The target is the Microcin J25-processing protein McjB C-terminal domain-containing protein from Streptomyces.

Target sequence: MTENGRPGPPHRALALLCAVAARPLARAGPYRIRRVLELLRRGARPATAEQVAAARHAVVTASARCAAARSCLPRSLATALLCRARGVWPTWCTGVRTEPFGAHAWVAVDGAPIGEPPHDTGYTPVITVPPLPRGP

Starting binder sequence: SPPETTELILNADELEDYISILEENDDIVGVFIKPDKNSILAEVGFENGDRIIGTLRDPDVSEERYERLLNRLLRIVMRVHFGLKDDDDQ

Folding the sequences together gives this model.
Amino acid sequence: MTENGRPGPPHRALALLCAVAARPLARAGPYRIRRVLELLRRGARPATAEQVAAARHAVVTASARCAAARSCLPRSLATALLCRARGVWPTWCTGVRTEPFGAHAWVAVDGAPIGEPPHDTGYTPVITVPPLPRGP
Amino acid sequence: SPPETTELILNADELEDYISILEENDDIVGVFIKPDKNSILAEVGFENGDRIIGTLRDPDVSEERYERLLNRLLRIVMRVHFGLKDDDDQ
Repeated sequence: MTENGRPGPPHRALALLCAVAARPLARAGPYRIRRVLELLRRGARPATAEQVAAARHAVVTASARCAAARSCLPRSLATALLCRARGVWPTWCTGVRTEPFGAHAWVAVDGAPIGEPPHDTGYTPVITVPPLPRGP
Repeated sequence: SPPETTELILNADELEDYISILEENDDIVGVFIKPDKNSILAEVGFENGDRIIGTLRDPDVSEERYERLLNRLLRIVMRVHFGLKDDDDQ
């Protein structure tokens, strides 16, 4: 980490790679996204809120494209990928609402969205990929 | 004329036909989906303000077919709300 709280060059490179990988994953469609994430979460520990927030911050600072409000799908995927690279897994979510119509993708810990404005609350989750329980 | 809301109860074949029509429709402004066991509620809004609420009711639908229908609806969600038109490989 640099003194300004931004990731240093090797950490920024990893976040950028995750952001780049997230783009084709986002275009693969919801079935393939779910399948890939369910495979990737294997062997990872459940992430803490602090770990997820750090990964999300790294993604948005390394990739201006992922920072944009309309880029929630690739941003959430890049965040989950970076968490996995760090050995942990968040709950990845996509949800929809009707009033007004909208869809959103985010990451959460124990049901709490990470890095989301409160006014985005109210989405009905339609895909979730939570951490697996720890084994014995 | 005033906007209308139409409610439909659909078996799997009927839902599949409806999804096929939606996949080619460019005037959808919103899609809401609520999956629940062997059912899916899908509310679709159109540019003219009309809404169609279709509910899958099919006790014989296989898990595999249910997942395929749900995935097709979710692809429409992604097209409409996330702007993923490049996935169509035109």

Structures and binding changes alike are computed predictions, not laboratory measurements.

## Round 1: E43I

Binder E43, on strand 3, only grazes target T98 and F101. When E43I is applied, predicted contact with the target strengthens, and the variant becomes the parent. I43 packs against both residues, probably because a branched hydrocarbon suits the threonine methyl and phenyl ring better than a carboxylate does.

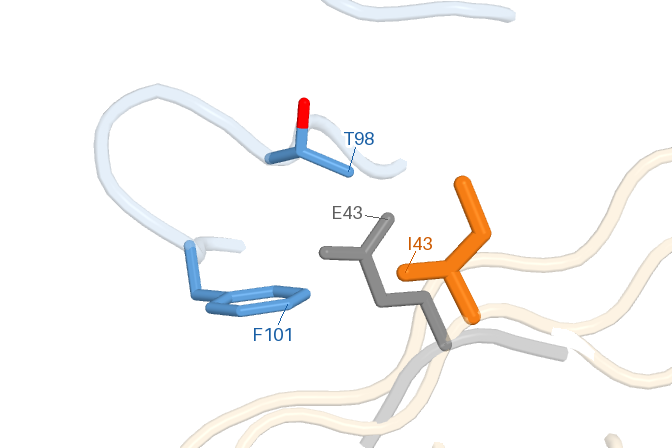
E43I beside target T98 and F101, with the old side chain gray, the new one orange and target residues blue. Dashes in these pictures mark polar contacts in a single prediction; a bond that most other predictions lack is treated as absent in the text.

## Round 2: R57E

The binder is altered by R57E, at a loop position with no lasting target contact. Its predicted grip stays about as it was, and the parent is kept. E57 finds no steady partner either, which may be why reversing the charge matters little.

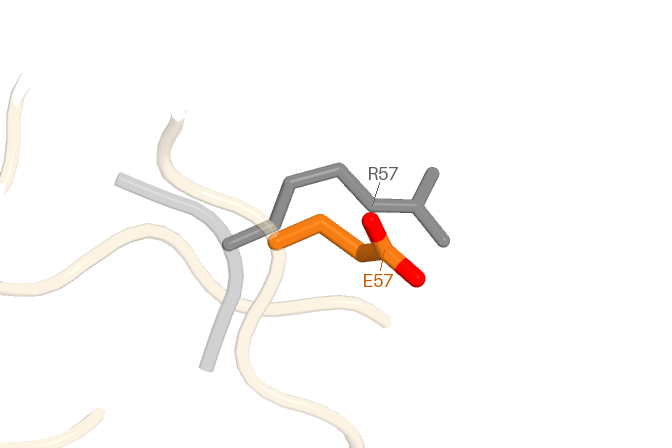
R57E, with no target residue near enough to draw.

## Round 3: F32D

Binder F32, on strand 2, lies against target V96, R97, T98 and T124. Binding-wise, the F32D variant is predicted to be severely impaired, and it is dropped. D32 still meets V96 and R97 and hydrogen-bonds to T98, including its backbone, but T124 is lost, as is the packing of binder I43 against T98. The new polar bonds apparently cannot replace the ring's broad surface.

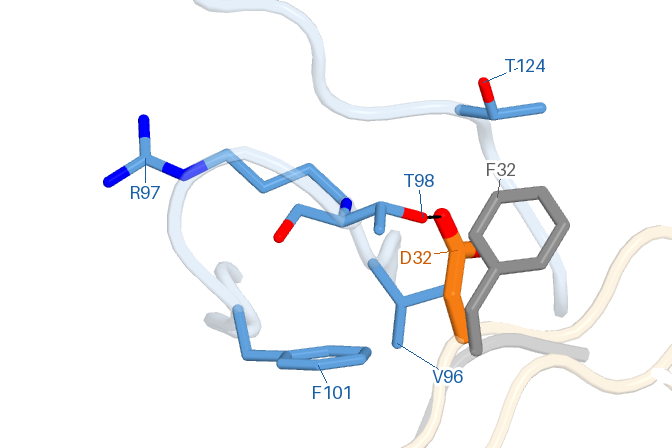
F32D with target V96, R97, T98, F101 and T124.

## Round 4: G30L+R51N+D88W

Binder R51, on strand 4, hydrogen-bonds to the target's T98 backbone, forms a salt bridge with E99 and rests against F101. Binder G30 brushes target F101, and loop residue D88 brushes target R27 and R32. When G30L+R51N+D88W is applied, contact is expected to weaken greatly, so the parent stays. The variant cannot be placed reliably. Losing arginine's reach and charge is a plausible cause, but it is not isolated.

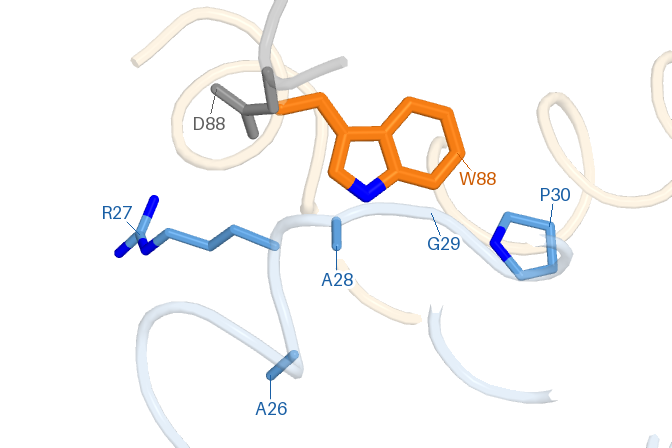
D88W, with the variant laid onto the parent's pose, near target A26 through P30.

## Round 5: V31H+F32W+R51Q

The binder is altered by V31H+F32W+R51Q. Its V31, on strand 2, lightly touches target V96 and F101, while F32 and R51 cover target V96 through E99, F101 and T124. The modelled grip is greatly loosened, and the variant is dropped. No dependable pose emerges. Crowding on strand 2 or the loss of arginine's charge could each contribute.

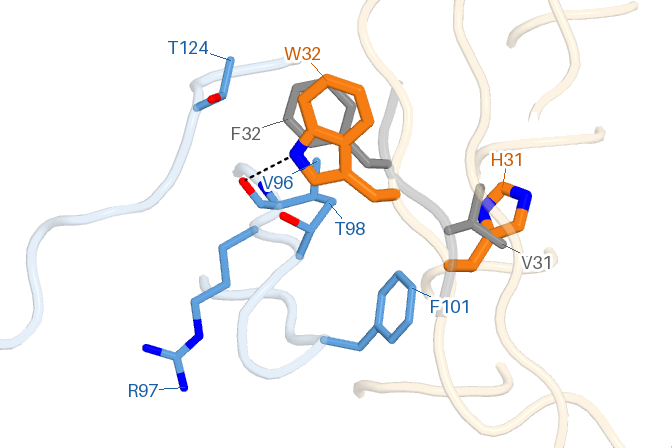
F32W and V31H with target V96, R97, T98, F101 and T124.

## Round 6: F32A+H81Y+L84F

Alongside binder F32, this round replaces H81 on helix 2, which meets target F101, G102 and A103, and loop residue L84, which skims target A26, R27 and L73. In predicted binding, the variant is severely impaired, and the parent stands. Its placement is uncertain. Removing the F32 ring is a suspect, as in round 3, though the other replacements may share the blame.

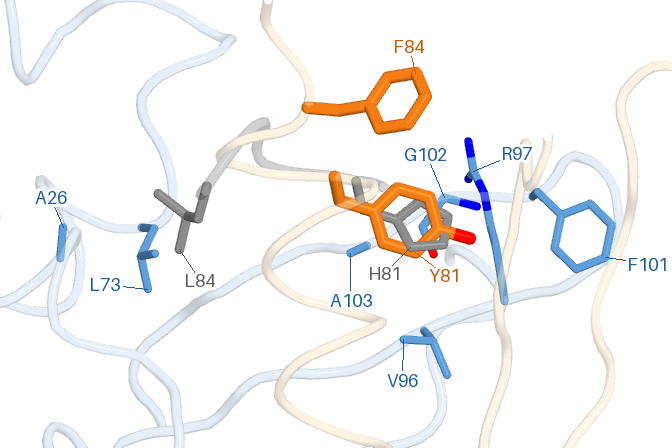
H81Y and L84F among target residues including A26, L73, F101, G102 and A103.

## Round 7: G30W+I33V+D88Y

Binder I33, on strand 2, packs against target V126, while G30 only grazes target F101, and D88 target R27 and R32. When all three are replaced, computed contact weakens sharply, and the variant is discarded. There is no trustworthy pose to inspect. Tryptophan may not fit where glycine sat, but its effect cannot be separated from the others.

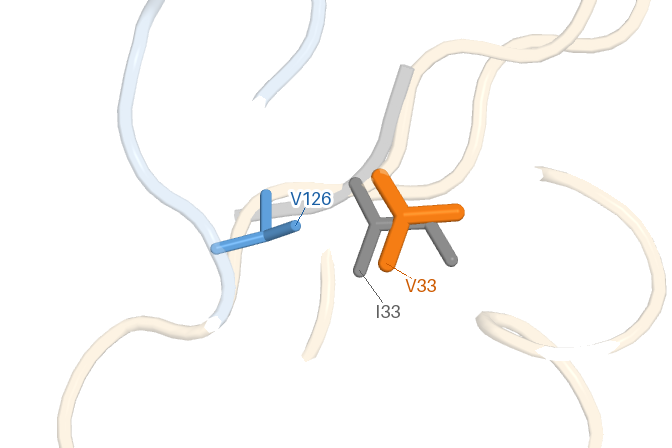
Binder replacement I33V beside target V126.

## Round 8: F32Q+L74V+F82Y

The binder is altered by F32Q+L74V+F82Y. Besides the strand 2 ring, this changes two helix 2 residues: L74, against target P30, V126 and I127, and F82, against target C72, L73, T94, A103 and H104. The predicted grip is much looser, so the parent remains. The binding geometry is unresolved. Shrinking one nonpolar contact while adding polarity to two others probably costs too much packing.

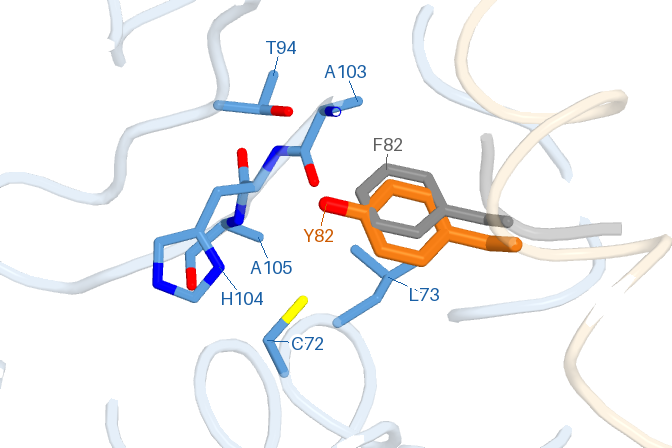
F82Y with target C72, L73, T94, A103, H104 and A105.

## Round 9: F32V+R75H+H81R

Binder R75, on helix 2, leans on target P30, while F32 covers the patch around target V96 and H81 meets target F101 through A103. Binding-wise, the variant is modelled as heavily impaired, and it is dropped. Its contacts cannot be assigned with confidence. Valine may be too small for position 32, although no replacement is tested alone here.

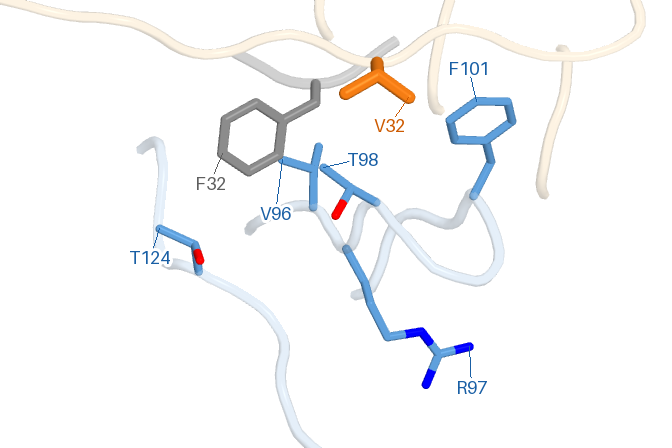
F32V with target V96, R97, T98, F101 and T124.

## Round 10: I43Y+L74M+D89W

Binder I43 touches target T98 and F101, L74 touches target P30, V126 and I127, and loop residue D89 has no steady partner. When I43Y+L74M+D89W is applied, contact is predicted to weaken, and the parent is retained.

Y43 and M74 keep the old partners. M74 adds target T94, W89 reaches target G29 and P30, and binder V29 meets target F101. However, binder R51 loses its salt bridge to E99, and binder F82 loses T94. These losses may outweigh the added packing.

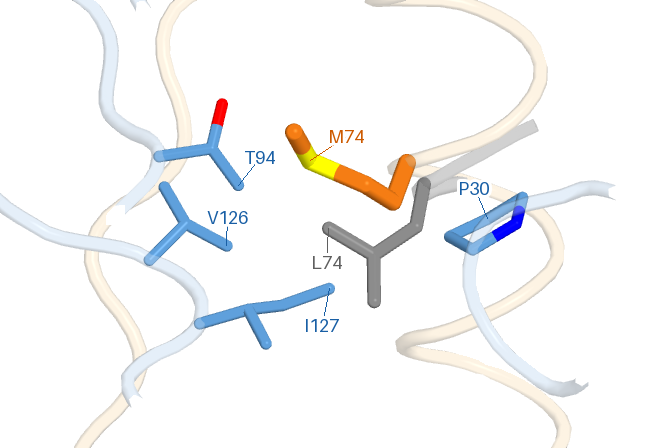
L74M with target P30, T94, V126 and I127.

## Round 11: F32I+M78I+H81Q

The binder is altered by F32I+M78I+H81Q. Its M78, on helix 2, contacts target P30, while F32 and H81 lie around target V96 and G102, respectively. The expected grip is greatly loosened, and the variant is set aside. No reliable complex is found. Another nonaromatic residue at 32 may be responsible, as may a beta-branched side chain in the helix.

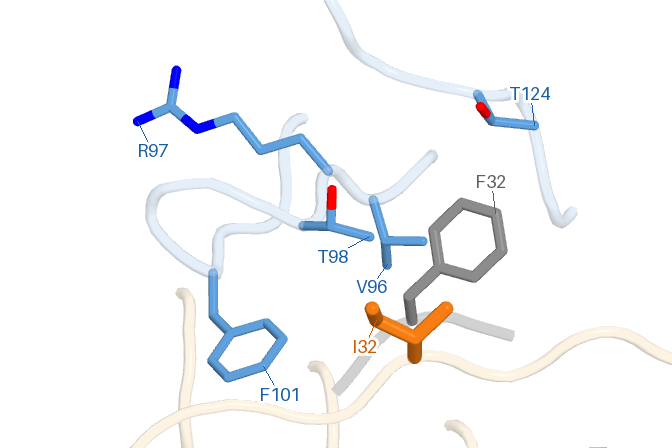
F32I with target V96, R97, T98, F101 and T124.

## Round 12: P35Y

Binder P35, on strand 2, just reaches target V126. In predicted binding, the P35Y variant is essentially unchanged, so the parent stays. Y35 hydrogen-bonds to the V126 backbone, perhaps gaining little because the bond merely replaces one to water.

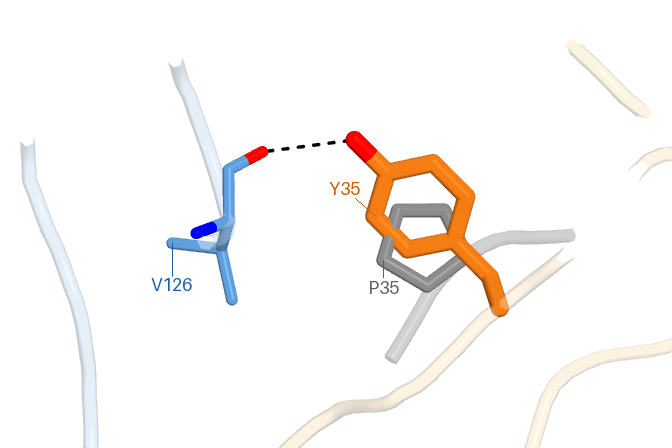
P35Y beside target V126.

## Round 13: M78F

Binder M78 packs only against target P30. When M78F is applied, contact is expected to strengthen, and this variant becomes the parent. F78 keeps P30 and adds target L73, T94 and I127. The rigid ring likely fills a largely nonpolar hollow more completely than methionine does.

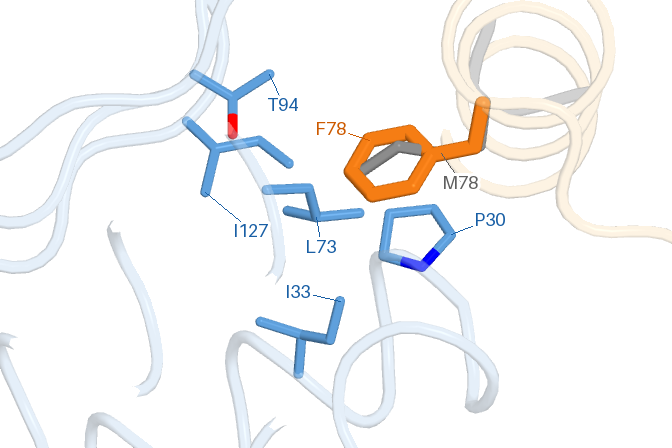
M78F with target P30, I33, L73, T94 and I127.

## Round 14: F82I

The binder is altered by F82I, removing a ring that touches target C72, L73, T94, A103 and H104. Its predicted grip is thereby loosened, and F82 is kept. I82 retains only L73, and binder F78 loses target I127. Binder N71 gains a hydrogen bond to the target's Y31 backbone and binder V77 meets target V96, but these seem not to offset isoleucine's shorter reach.

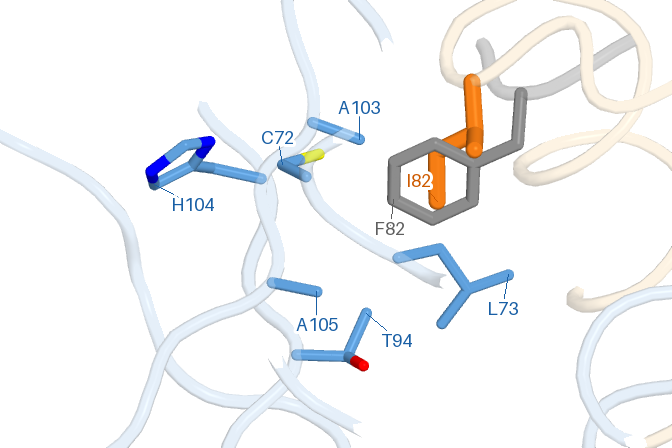
F82I with target C72, L73, T94, A103, H104 and A105.

## Round 15: H81R

Binder H81 sits against target F101, G102 and A103. Binding-wise, the H81R variant is computed to be about level with the parent, which stays. R81 packs against A103 and hydrogen-bonds to its backbone. Binder V29, N71 and V77 gain contacts, while F78 loses target I127 and F82 loses target T94, so the changes may cancel. This also suggests that H81R alone does not explain round 9.

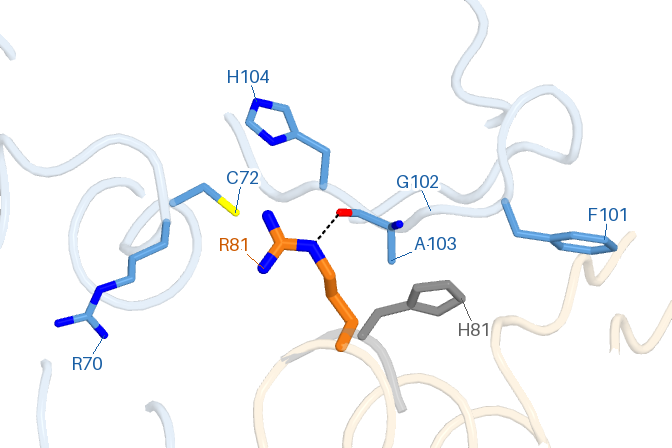
H81R with target R70, C72 and F101 through H104.

## Round 16: F78K+L84K+D89V

Binder F78 lies among target P30, L73, T94 and I127. In this parent, binder L84 rests against target R27, and D89 forms a salt bridge with that arginine. When F78K+L84K+D89V is applied, modelled contact weakens, and the variant is dropped.

K78 keeps only P30 of its old partners and hydrogen-bonds to the target's A26 backbone. K84 and V89 make no stable contact. Binder E67 and L74 pick up target Y31, but F82 loses T94. Lysine probably suits the nonpolar hollow poorly, though releasing R27 may also matter.

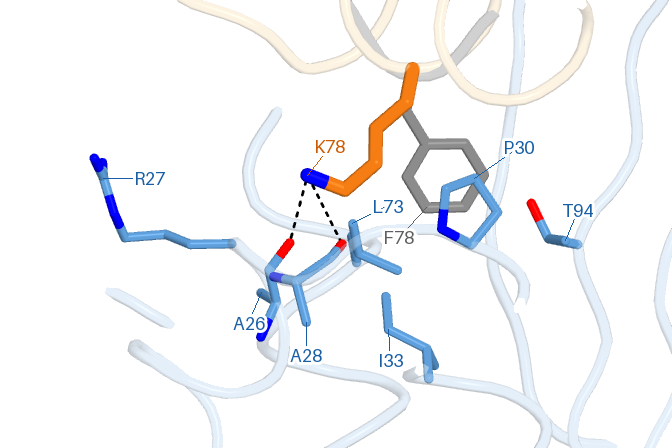
F78K among target residues including A26, P30, I33, L73 and T94.

## Round 17: V31Y

The binder is altered by V31Y, where valine only skims target V96 and F101. Its predicted grip is greatly loosened, and the parent is kept. The new tyrosine brushes the same residues plus target R97, so the contacts do not explain the loss. The larger ring might disturb the binder's own packing.

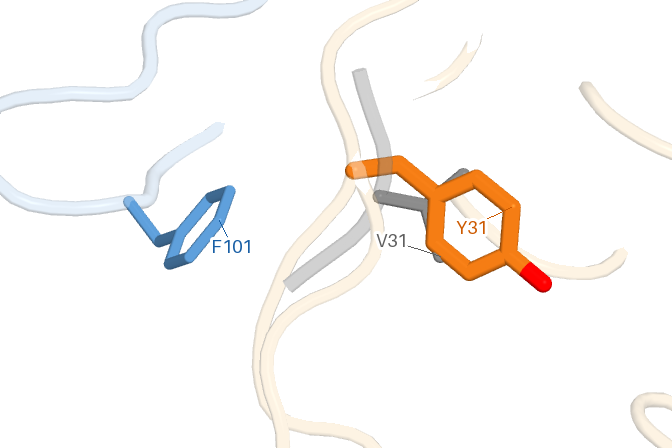
Binder replacement V31Y beside target F101.

## Round 18: F32Y+H81D+D86P

Binder F32 contacts target V96, R97, T98 and T124, H81 contacts target F101 through A103, and loop residue D86 has no steady partner in this parent. Binding-wise, the variant is predicted to be improved, and it becomes the parent.

Y32 preserves the ring's packing and adds a hydrogen bond to T124. D81 keeps G102 and A103 but loses F101, and P86 has no lasting contact. Binder N71 bonds to the target's Y31 backbone, while binder V77 and L84 gain target V96 and G29, respectively. A hydroxyl added without sacrificing packing is a plausible benefit, but the gain belongs to the three replacements together.

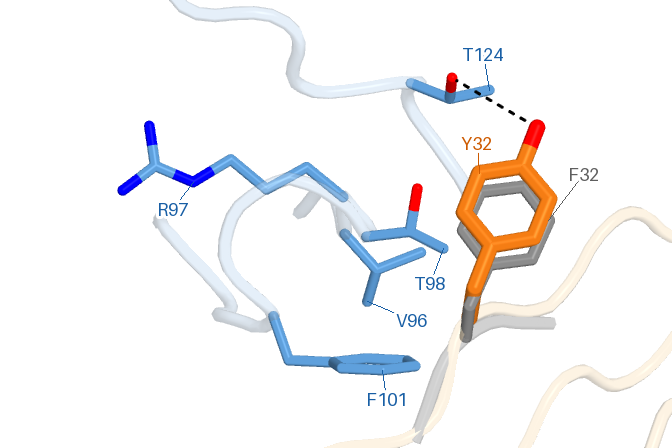
F32Y with target V96, R97, T98, F101 and T124.

## The resulting design

The best design carries F32Y+E43I+M78F+H81D+D86P. It is predicted to bind far better than the start, with a confidently modelled interface.

Final binder sequence: SPPETTELILNADELEDYISILEENDDIVGVYIKPDKNSILAIVGFENGDRIIGTLRDPDVSEERYERLLNRLLRIVFRVDFGLKPDDDQ

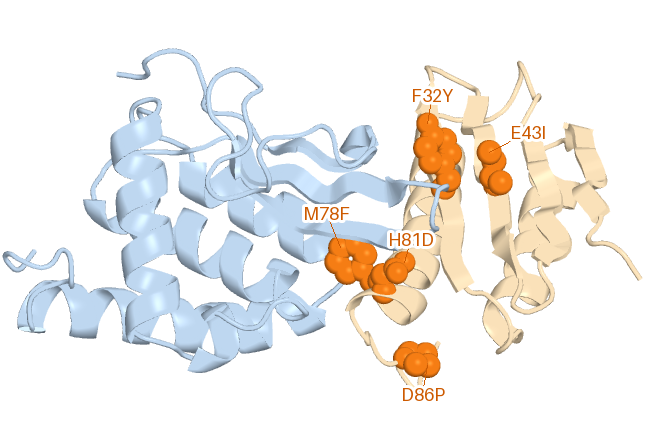
The final complex, with the target pale blue, the binder pale orange and side chains that differ from the start as orange spheres.

The predictions favor a binder that covers two neighbouring target surfaces. Along target V96 through F101, they favor a phenylalanine or tyrosine ring at binder position 32 and nonpolar isoleucine at 43, with R51 retained to pair with target E99. Around target P30, L73, T94 and I127, they favor phenylalanines at binder positions 78 and 82, supported by L74. The case for R51 and L74 is less direct, since neither is replaced alone.

Binder positions 35, 57 and 81 tolerate the single replacements tried. The clearest changes to avoid are aspartate at 32, isoleucine at 82 and tyrosine at 31. Combined replacements also caution against tryptophan or nonaromatic residues at 32, bulk at 30 and lysine at 78. Overall, predicted binding benefits from well-fitted nonpolar packing, and new hydrogen bonds do not appear to make up for losing it.